Student: One phenylalanine stands out at this site, in a target loop surrounded by nanobody side chains. The target is a MoaD/ThiS family protein from Hellea, possibly just one domain of it.

Target sequence: MITILFFGNLGDIFPTMEISLPPSVITIEDLTLWLSENMFISEKTLLKKGNRISINKNIITGNVSLKDGDEIAFMSPLSGG

Starting nanobody: QVQLQESGGGLVQAGESLRLSCAASGGTFTIAYMGWFRQAPGKEREFVASINSNGRTAYAMDFVKGRFTISRDNSKNTLYLQMNSLKPEDTAVYYCAAVVSYDVPGRRIYRGYWGQGTQVTVSS

The two are predicted to dock like this:
């Protein structure tokens, strides 16, 4: 079971989700593909320039492995205002 | 299983309006969010608009904002897209999509569903 959170403009659209981690989803790149195929959240939207990803409140770069209990956040930059 | 049925497509002249509908049925579920996508010939399917369970909306690109309005009727589990001032470049198959949640013991499960699509053709 993993938790997926969305902040900024992404959070205006998509709710916090708890999902059972499929056996084929091992890394963050696998997760983004799975979300595009199953939750209609395109990789283009998730990985737009300036967006950041955290796992368990730590900002990540690269293709990091996932495990049961992970909290993954997708964060778009907030516009001024 | 959840089924999504689009309606309201057709052939219209530029400057006219259409209202698309998408009815969700197929048991007991809660809609987490719904949206409209479109696919023009030779192009990839693209996001048009979405609305979540709290009524918050998002629209693709500024050029559709102001001409298109997404709304929903929770009593009928029905999503709408009001399309005004239609242009030939709006010609596409329009798809309804929904992510629903199911409560099971100890957790909430999410599933995504597509509709079959409805053709919108705008002639000049």
């Amino acid at each position: 079971m993993i938790t997926i959170l969305f902040f900024g403009n992404l959070g205006d659209i998509f709710p916090t989700m708890e999902i059972s981690l499929p056996p084929s989803v091992i890394t963050i790149e696998d997760l983004t593909l799975w979300l595009s195929e199953n939750m209609f959240i395109s990789e283009k939207t998730l990985l737009k320039k300036g967006n950041r990803i955290s796992i368990n409140k730590n900002i990540i770069t690269g293709n990091v492995s996932l495990k049961d209990g992970d909290e993954i956040a997708f964060m778009s930059p907030l516009s001024g205002g | 299983q959840v089924q999504l049925q689009e309606s309201g497509g057709g052939l219209v002249q530029a400057g006219e309006s259409l209202r698309l509908s998408c009815a969700a049925s197929g048991g007991t579920f809660t809609i987490a969010y719904m949206g409209w996508f479109r696919q023009a010939p030779g192009k990839e399917r693209e996001f048009v608009a979405s609305i979540n369970s709290n009524g918050r909306t998002a629209y693709a690109m500024d050029f559709v904002k102001g001409r298109f309005t997404i709304s929903r009727d929770n009593s009928k589990n029905t999503l709408y897209l009001q399309m005004n001032s239609l242009k030939p470049e709006d010609t596409a198959v329009y798809y309804c999509a929904a992510v629903v949640s199911y409560d099971v013991p100890g957790r909430r499960i999410y599933r995504g569903y597509w509709g079959q699509g409805t053709q919108v053709t705008v002639s000049s």

What holds them together?

Tutor: Every structure and every verdict on binding here is predicted, not measured. Numbering runs sequentially along each chain, not by an antibody scheme. That phenylalanine is the target's Phe40, and the binder's Phe37, Ala97, Val99 and Trp114 gather around it. The binder also covers the target's stretch from Asp12 to Met17.

Student: What do Ser50→Asn and Asn52→His in CDR2 do, together with Ala98→Pro in CDR3?

Tutor: They make binding less likely, by the model. The original residues only graze the target: Ser50 at Ile13, Asn52 at Asp12 and Ile13, and Ala98 at Phe40. The variant has no reliable placement, and no swap can be singled out.

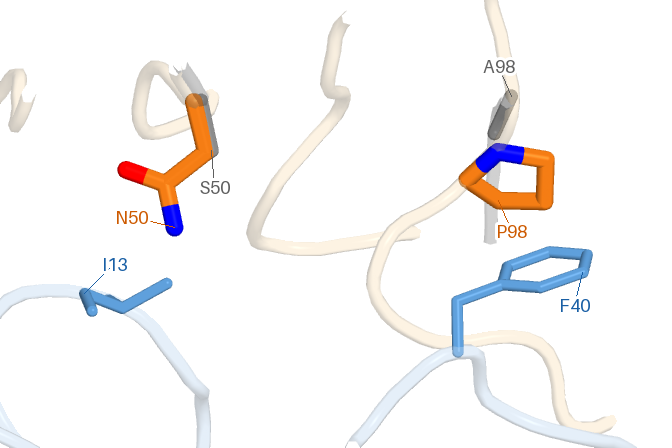
Ala98→Pro and Ser50→Asn overlaid on the earlier pose near the target's Ile13 and Phe40, with old side chains gray, new ones orange and target residues blue. These views use one predicted model apiece and draw its polar contacts as dashes; the text counts only contacts that most of the models share.

Student: And Arg107→Leu, in CDR3?

Tutor: This variant is less likely to bind, by the model. Arginine lies against the target's Met1, while leucine leaves the docking uncertain. Arginine's reach or charge may matter.

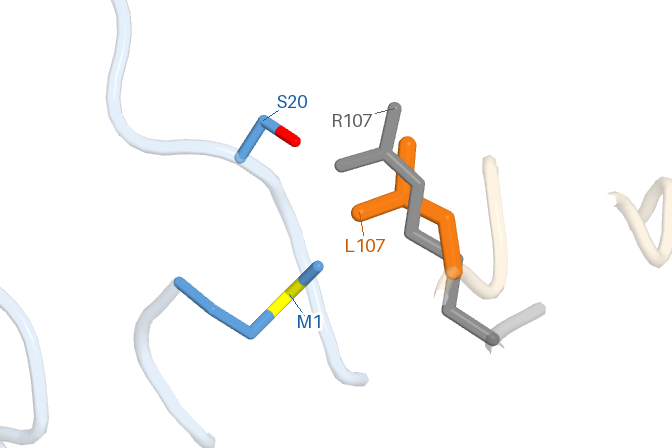
Arg107→Leu overlaid on the earlier pose, with the target's Met1 and Ser20.

Student: What about Asn52→His alone?

Tutor: The model rates it less likely to bind. Asparagine's light touch on the target's Asp12 and Ile13 gives way to an unsettled pose, perhaps because a ring needs more room.

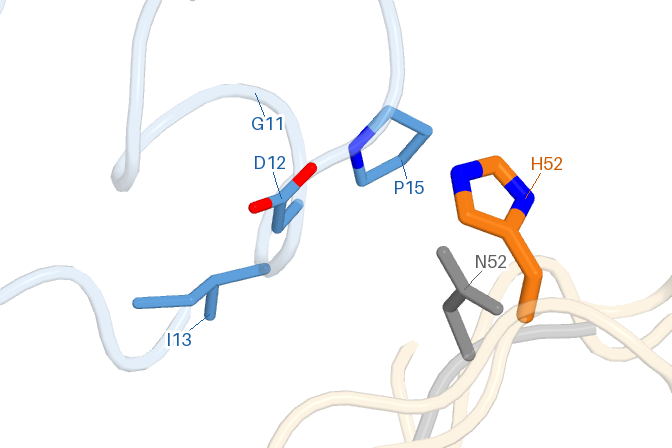
Asn52→His beside the target's Asp12 and Ile13.

Student: Suppose we combine Tyr33→Leu in CDR1 with Arg107→Lys and Tyr110→His in CDR3?

Tutor: Predicted binding becomes less likely. Tyr33 rests on the target's Phe14, Pro15 and Met17 and hydrogen-bonds to its Met39 backbone. Tyr110 meets the target's Met17 and Met39 and bonds to its Thr16 backbone. With both replaced, along with the arginine at the target's Met1, no dependable pose emerges, and the blame cannot be divided.

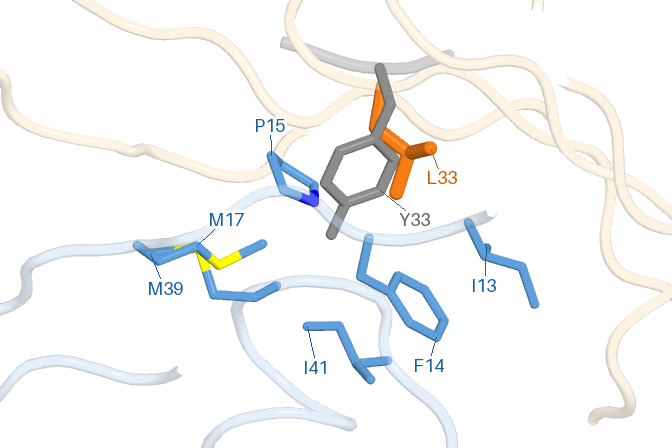
Tyr33→Leu among the target's Phe14, Pro15, Met17 and Met39.

Student: How does Asn52→Gly fare?

Tutor: It is far more likely to bind, by the model, and becomes the current lead. Glycine itself only brushes the target's Ile13. However, the binder's Tyr33 now settles against Ile13, and its Asn54 gains a hydrogen bond to the target's Asp12 backbone. Removing the side chain probably lets these neighbours approach.

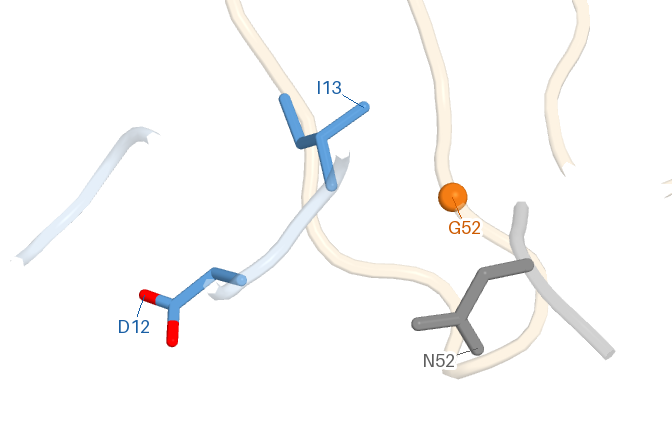
Asn52→Gly next to the target's Asp12 and Ile13.

Student: And Tyr33→Asn on that background?

Tutor: Binding is far less likely, by the model. In the current lead, tyrosine spans the target's Ile13, Phe14, Pro15, Met17, Met39 and Ile41, keeping its backbone hydrogen bond. Asparagine yields no trustworthy pose, and seems too short and polar for this greasy patch.

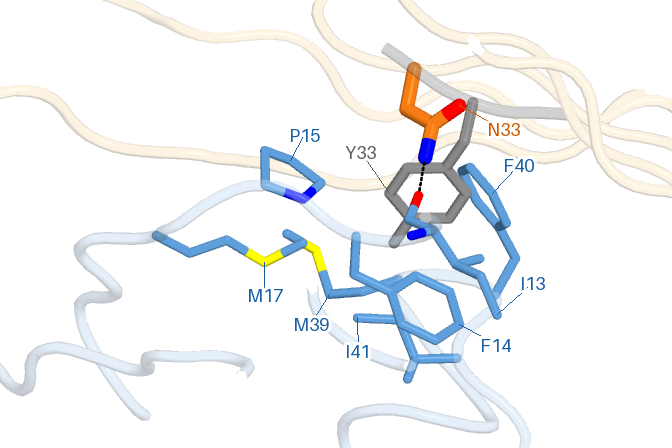
Tyr33→Asn with the target's Ile13, Phe14, Pro15, Met17, Met39 and Ile41.

Student: What happens with Gly112→His, in CDR3?

Tutor: The model finds it much less likely to bind. Glycine just skims the target's Asn38 and Phe40, and histidine leaves the complex poorly defined. There may be no room for a ring, or the loop may need glycine's flexibility.

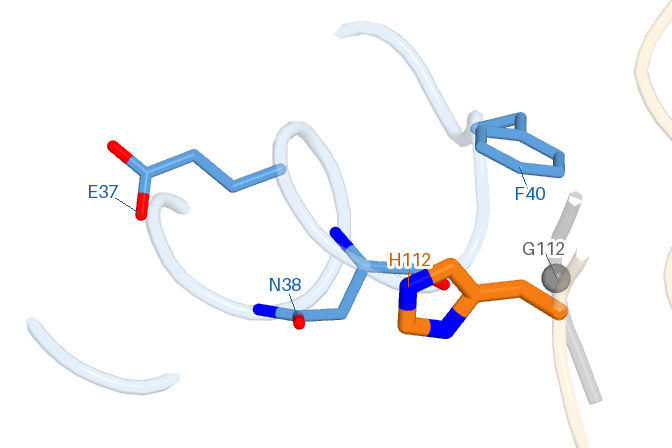
Gly112→His near the target's Asn38 and Phe40.

Student: How about Ala58→Leu, in CDR2?

Tutor: That one is more likely to bind, by the model, and takes over as the current lead. Alanine hardly reaches the target's Ile13, whereas leucine presses against both Ile13 and Phe14. The longer hydrocarbon plausibly buries more of their nonpolar surface.

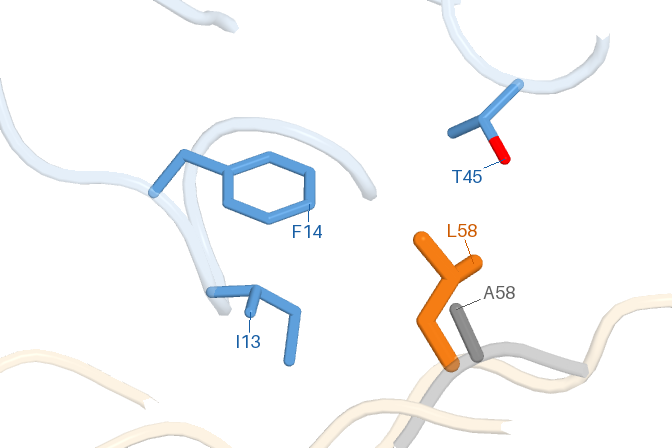
Ala58→Leu beside the target's Ile13 and Phe14.

Student: Does Arg108→Lys in CDR3 change anything?

Tutor: It is about as likely to bind, by the model, so arginine stays. Both residues are positive, and both make only glancing contact with the target's Glu18.

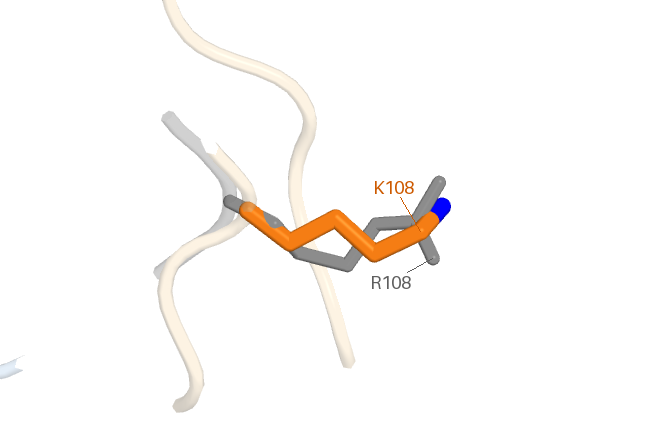
Arg108→Lys, with no target residue near enough to be drawn.

Student: What about Ser50→His with Tyr110→Phe and Arg111→Glu?

Tutor: Together they make binding more likely, by the model, and all three enter the current lead. Where serine grazed the target's Ile13, histidine nestles against Ile13 and Phe14 and hydrogen-bonds to the Phe40 backbone. In CDR3, Phe110 covers the target's Pro15, Met17 and Met39 as tyrosine did, and position 111 still only skims Met39. The new contacts point toward histidine, though this variant cannot isolate it.

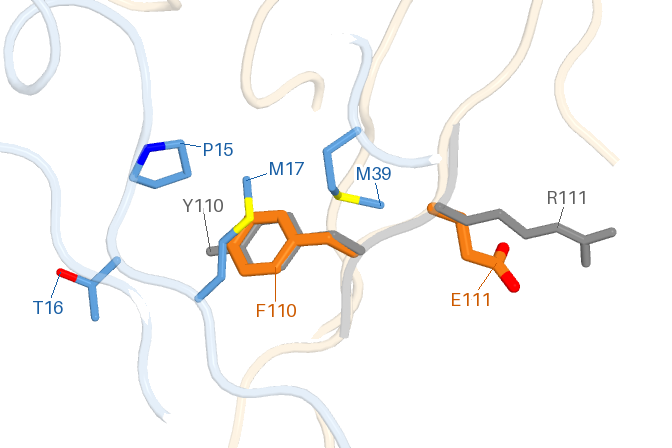
Tyr110→Phe and Arg111→Glu near the target's Pro15, Met17 and Met39.

Student: And Gly52→Trp, Val99→Ile and Gly112→Tyr together?

Tutor: By the model, that variant is far less likely to bind. Val99 in CDR3 sits against the target's Met39 and Phe40, while Gly52 lightly touches its Ile13 and Gly112 its Asn38, Met39 and Phe40. Every swap adds bulk, and no convincing pose remains. Crowding is plausible, but I cannot say where.

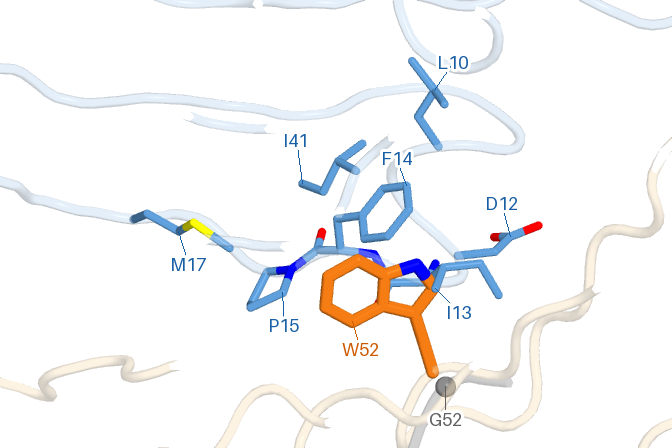
Gly52→Trp overlaid on the earlier pose, with the target's Asp12, Ile13, Phe14 and Pro15.

Student: What if Gly112→Tyr comes with Asn54→Gln and Leu58→Asn in CDR2?

Tutor: The predicted chance of binding falls sharply, and the docking becomes uncertain. Lengthening Asn54 could disturb its bond to the target's Asp12 backbone, and Asn58 puts a polar group where leucine met the target's Ile13 and Phe14. A ring also replaces Gly112 again, so any of these could contribute.

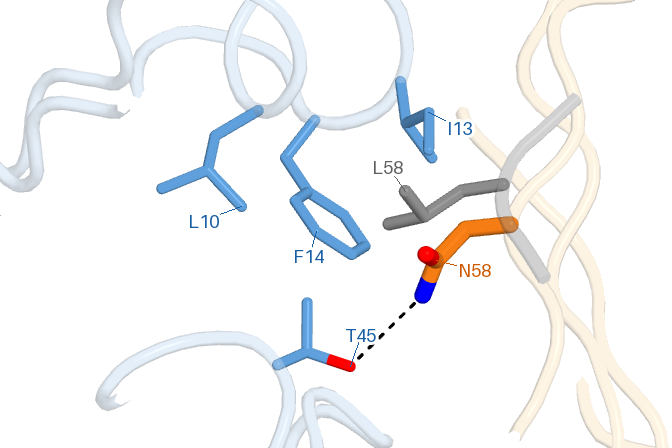
Leu58→Asn near the target's Ile13 and Phe14.

Student: What does His50→Gly do?

Tutor: It leaves the nanobody less likely to bind, by the model. Glycine keeps only a faint touch on the target's Ile13, losing the Phe14 contact and the bond to the Phe40 backbone. This supports histidine's contribution, and the current lead keeps it.

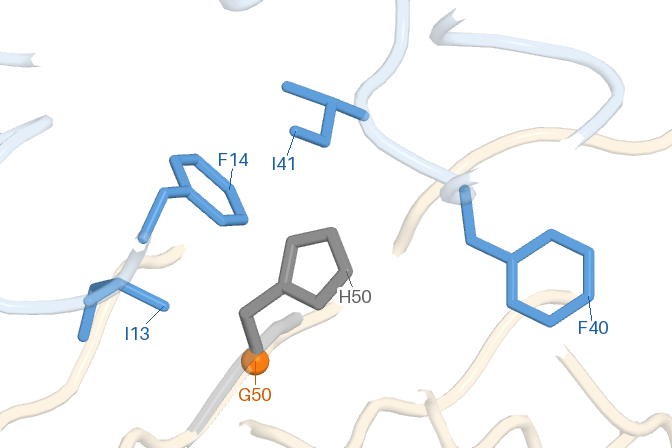
His50→Gly with the target's Ile13, Phe14 and Phe40.

Student: And Leu58→Val?

Tutor: The model makes it far less likely to bind. Valine scarcely reaches the target's Ile13 and misses Phe14, and the binder's His50 loses its packing against Ile13 too. As with alanine, being nonpolar is apparently not enough without leucine's length.

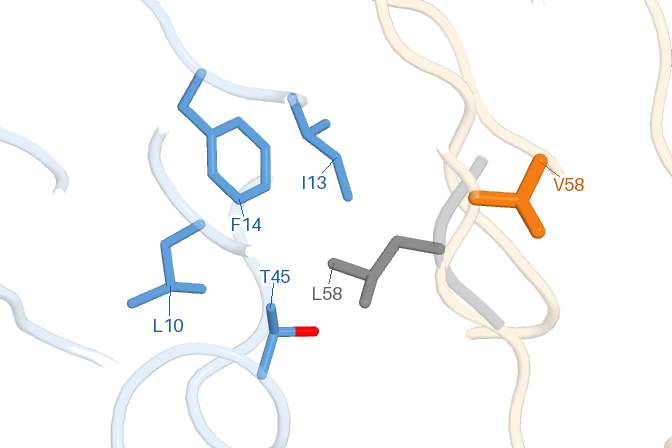
Leu58→Val beside the target's Ile13 and Phe14.

Student: How do Tyr33→Ile, Ile51→Phe and Tyr113→Phe work out?

Tutor: Binding is much less likely, by the model. Ile33 retains the target's Phe14 and Pro15 but loses Ile13, Met17, Ile41 and the bond to the Met39 backbone. In CDR2, position 51 gives up its faint contact with the target's Ile13, while position 113 in CDR3 still just brushes Phe40. Losing Tyr33 is the likeliest cause, though it is not isolated here.

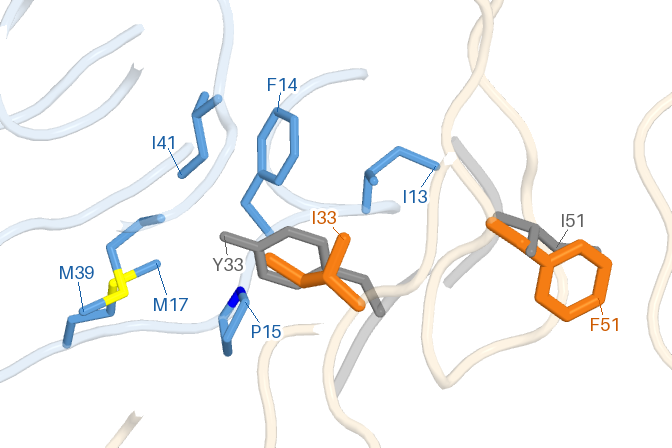
Tyr33→Ile and Ile51→Phe with the target's Ile13, Phe14, Pro15, Met17, Met39 and Ile41.

Student: What about Gly52→Ser?

Tutor: The modelled likelihood of binding is about the same, so glycine stays. Serine sits more snugly on the target's Ile13, and the binder's His50 gains packing against Phe40. In exchange, Tyr33 loses the target's Ile41, and Asn54 its bond to the Asp12 backbone. A very small side chain seems tolerable here.

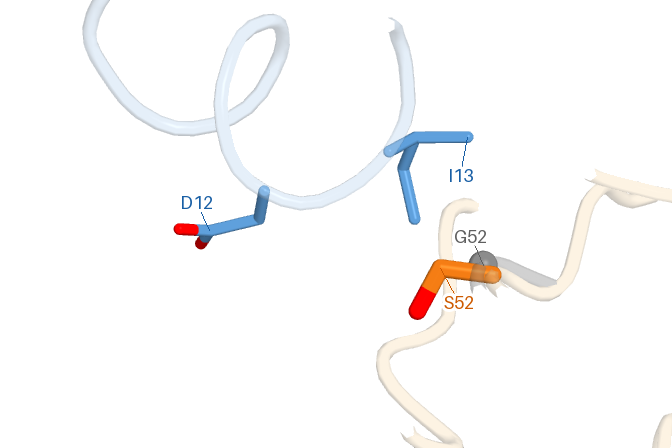
Gly52→Ser next to the target's Asp12 and Ile13.

Student: And Arg56→Met, in CDR2?

Tutor: It is roughly as likely to bind, by the model, and is not carried forward. Arginine both leans on the target's Asp12 and forms a salt bridge with it, whereas methionine only leans on it. The charge pairing apparently adds little.

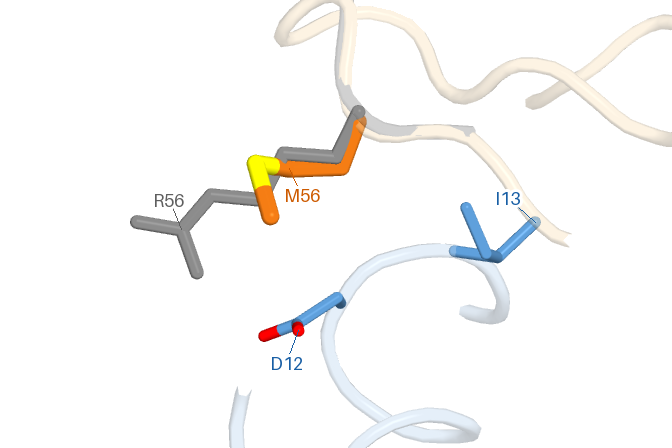
Arg56→Met near the target's Asp12 and Ile13.

Student: Which design comes out best overall?

Tutor: The one carrying Ser50→His, Asn52→Gly, Ala58→Leu, Tyr110→Phe and Arg111→Glu. By the model, it is far more likely to bind than the starting nanobody, and its interface is predicted with confidence.

Final nanobody: QVQLQESGGGLVQAGESLRLSCAASGGTFTIAYMGWFRQAPGKEREFVAHIGSNGRTLYAMDFVKGRFTISRDNSKNTLYLQMNSLKPEDTAVYYCAAVVSYDVPGRRIFEGYWGQGTQVTVSS

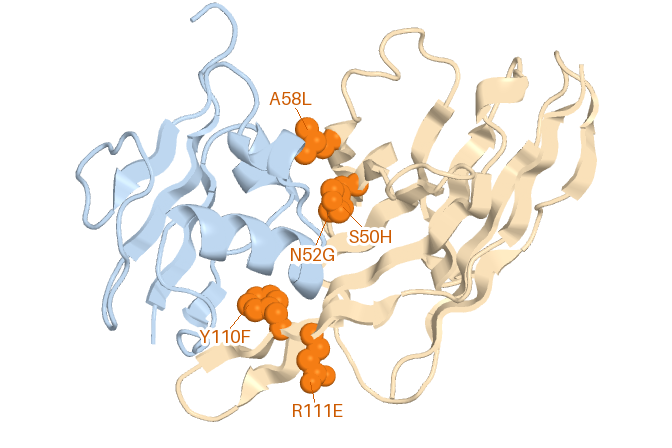
The whole final complex, with the target pale blue, the binder pale orange and side chains that differ from the start as orange spheres.

Student: So what does this target want from a binder?

Tutor: The predictions favor close nonpolar packing, supported by hydrogen bonds to the target's backbone. Around the target's Ile13 and Phe14, they favor the binder's Tyr33 and His50, rings that also bond to the backbone at Met39 and Phe40 respectively, plus leucine's reach at 58. Glycine or serine suits binder position 52, with glycine letting Asn54 bond to the target's Asp12 backbone.

The binder's Phe37, Ala97, Val99 and Trp114 enclose the target's Phe40, though none is varied alone. An aromatic ring at binder position 110 covers the target's Pro15, Met17 and Met39, and arginine at 107 is preferred to leucine beside its Met1. Methionine at 56 and lysine at 108 make little difference.

The predictions argue against shrinking the binder's side chains at 33, 50 or 58, and against putting rings at 52 or 112.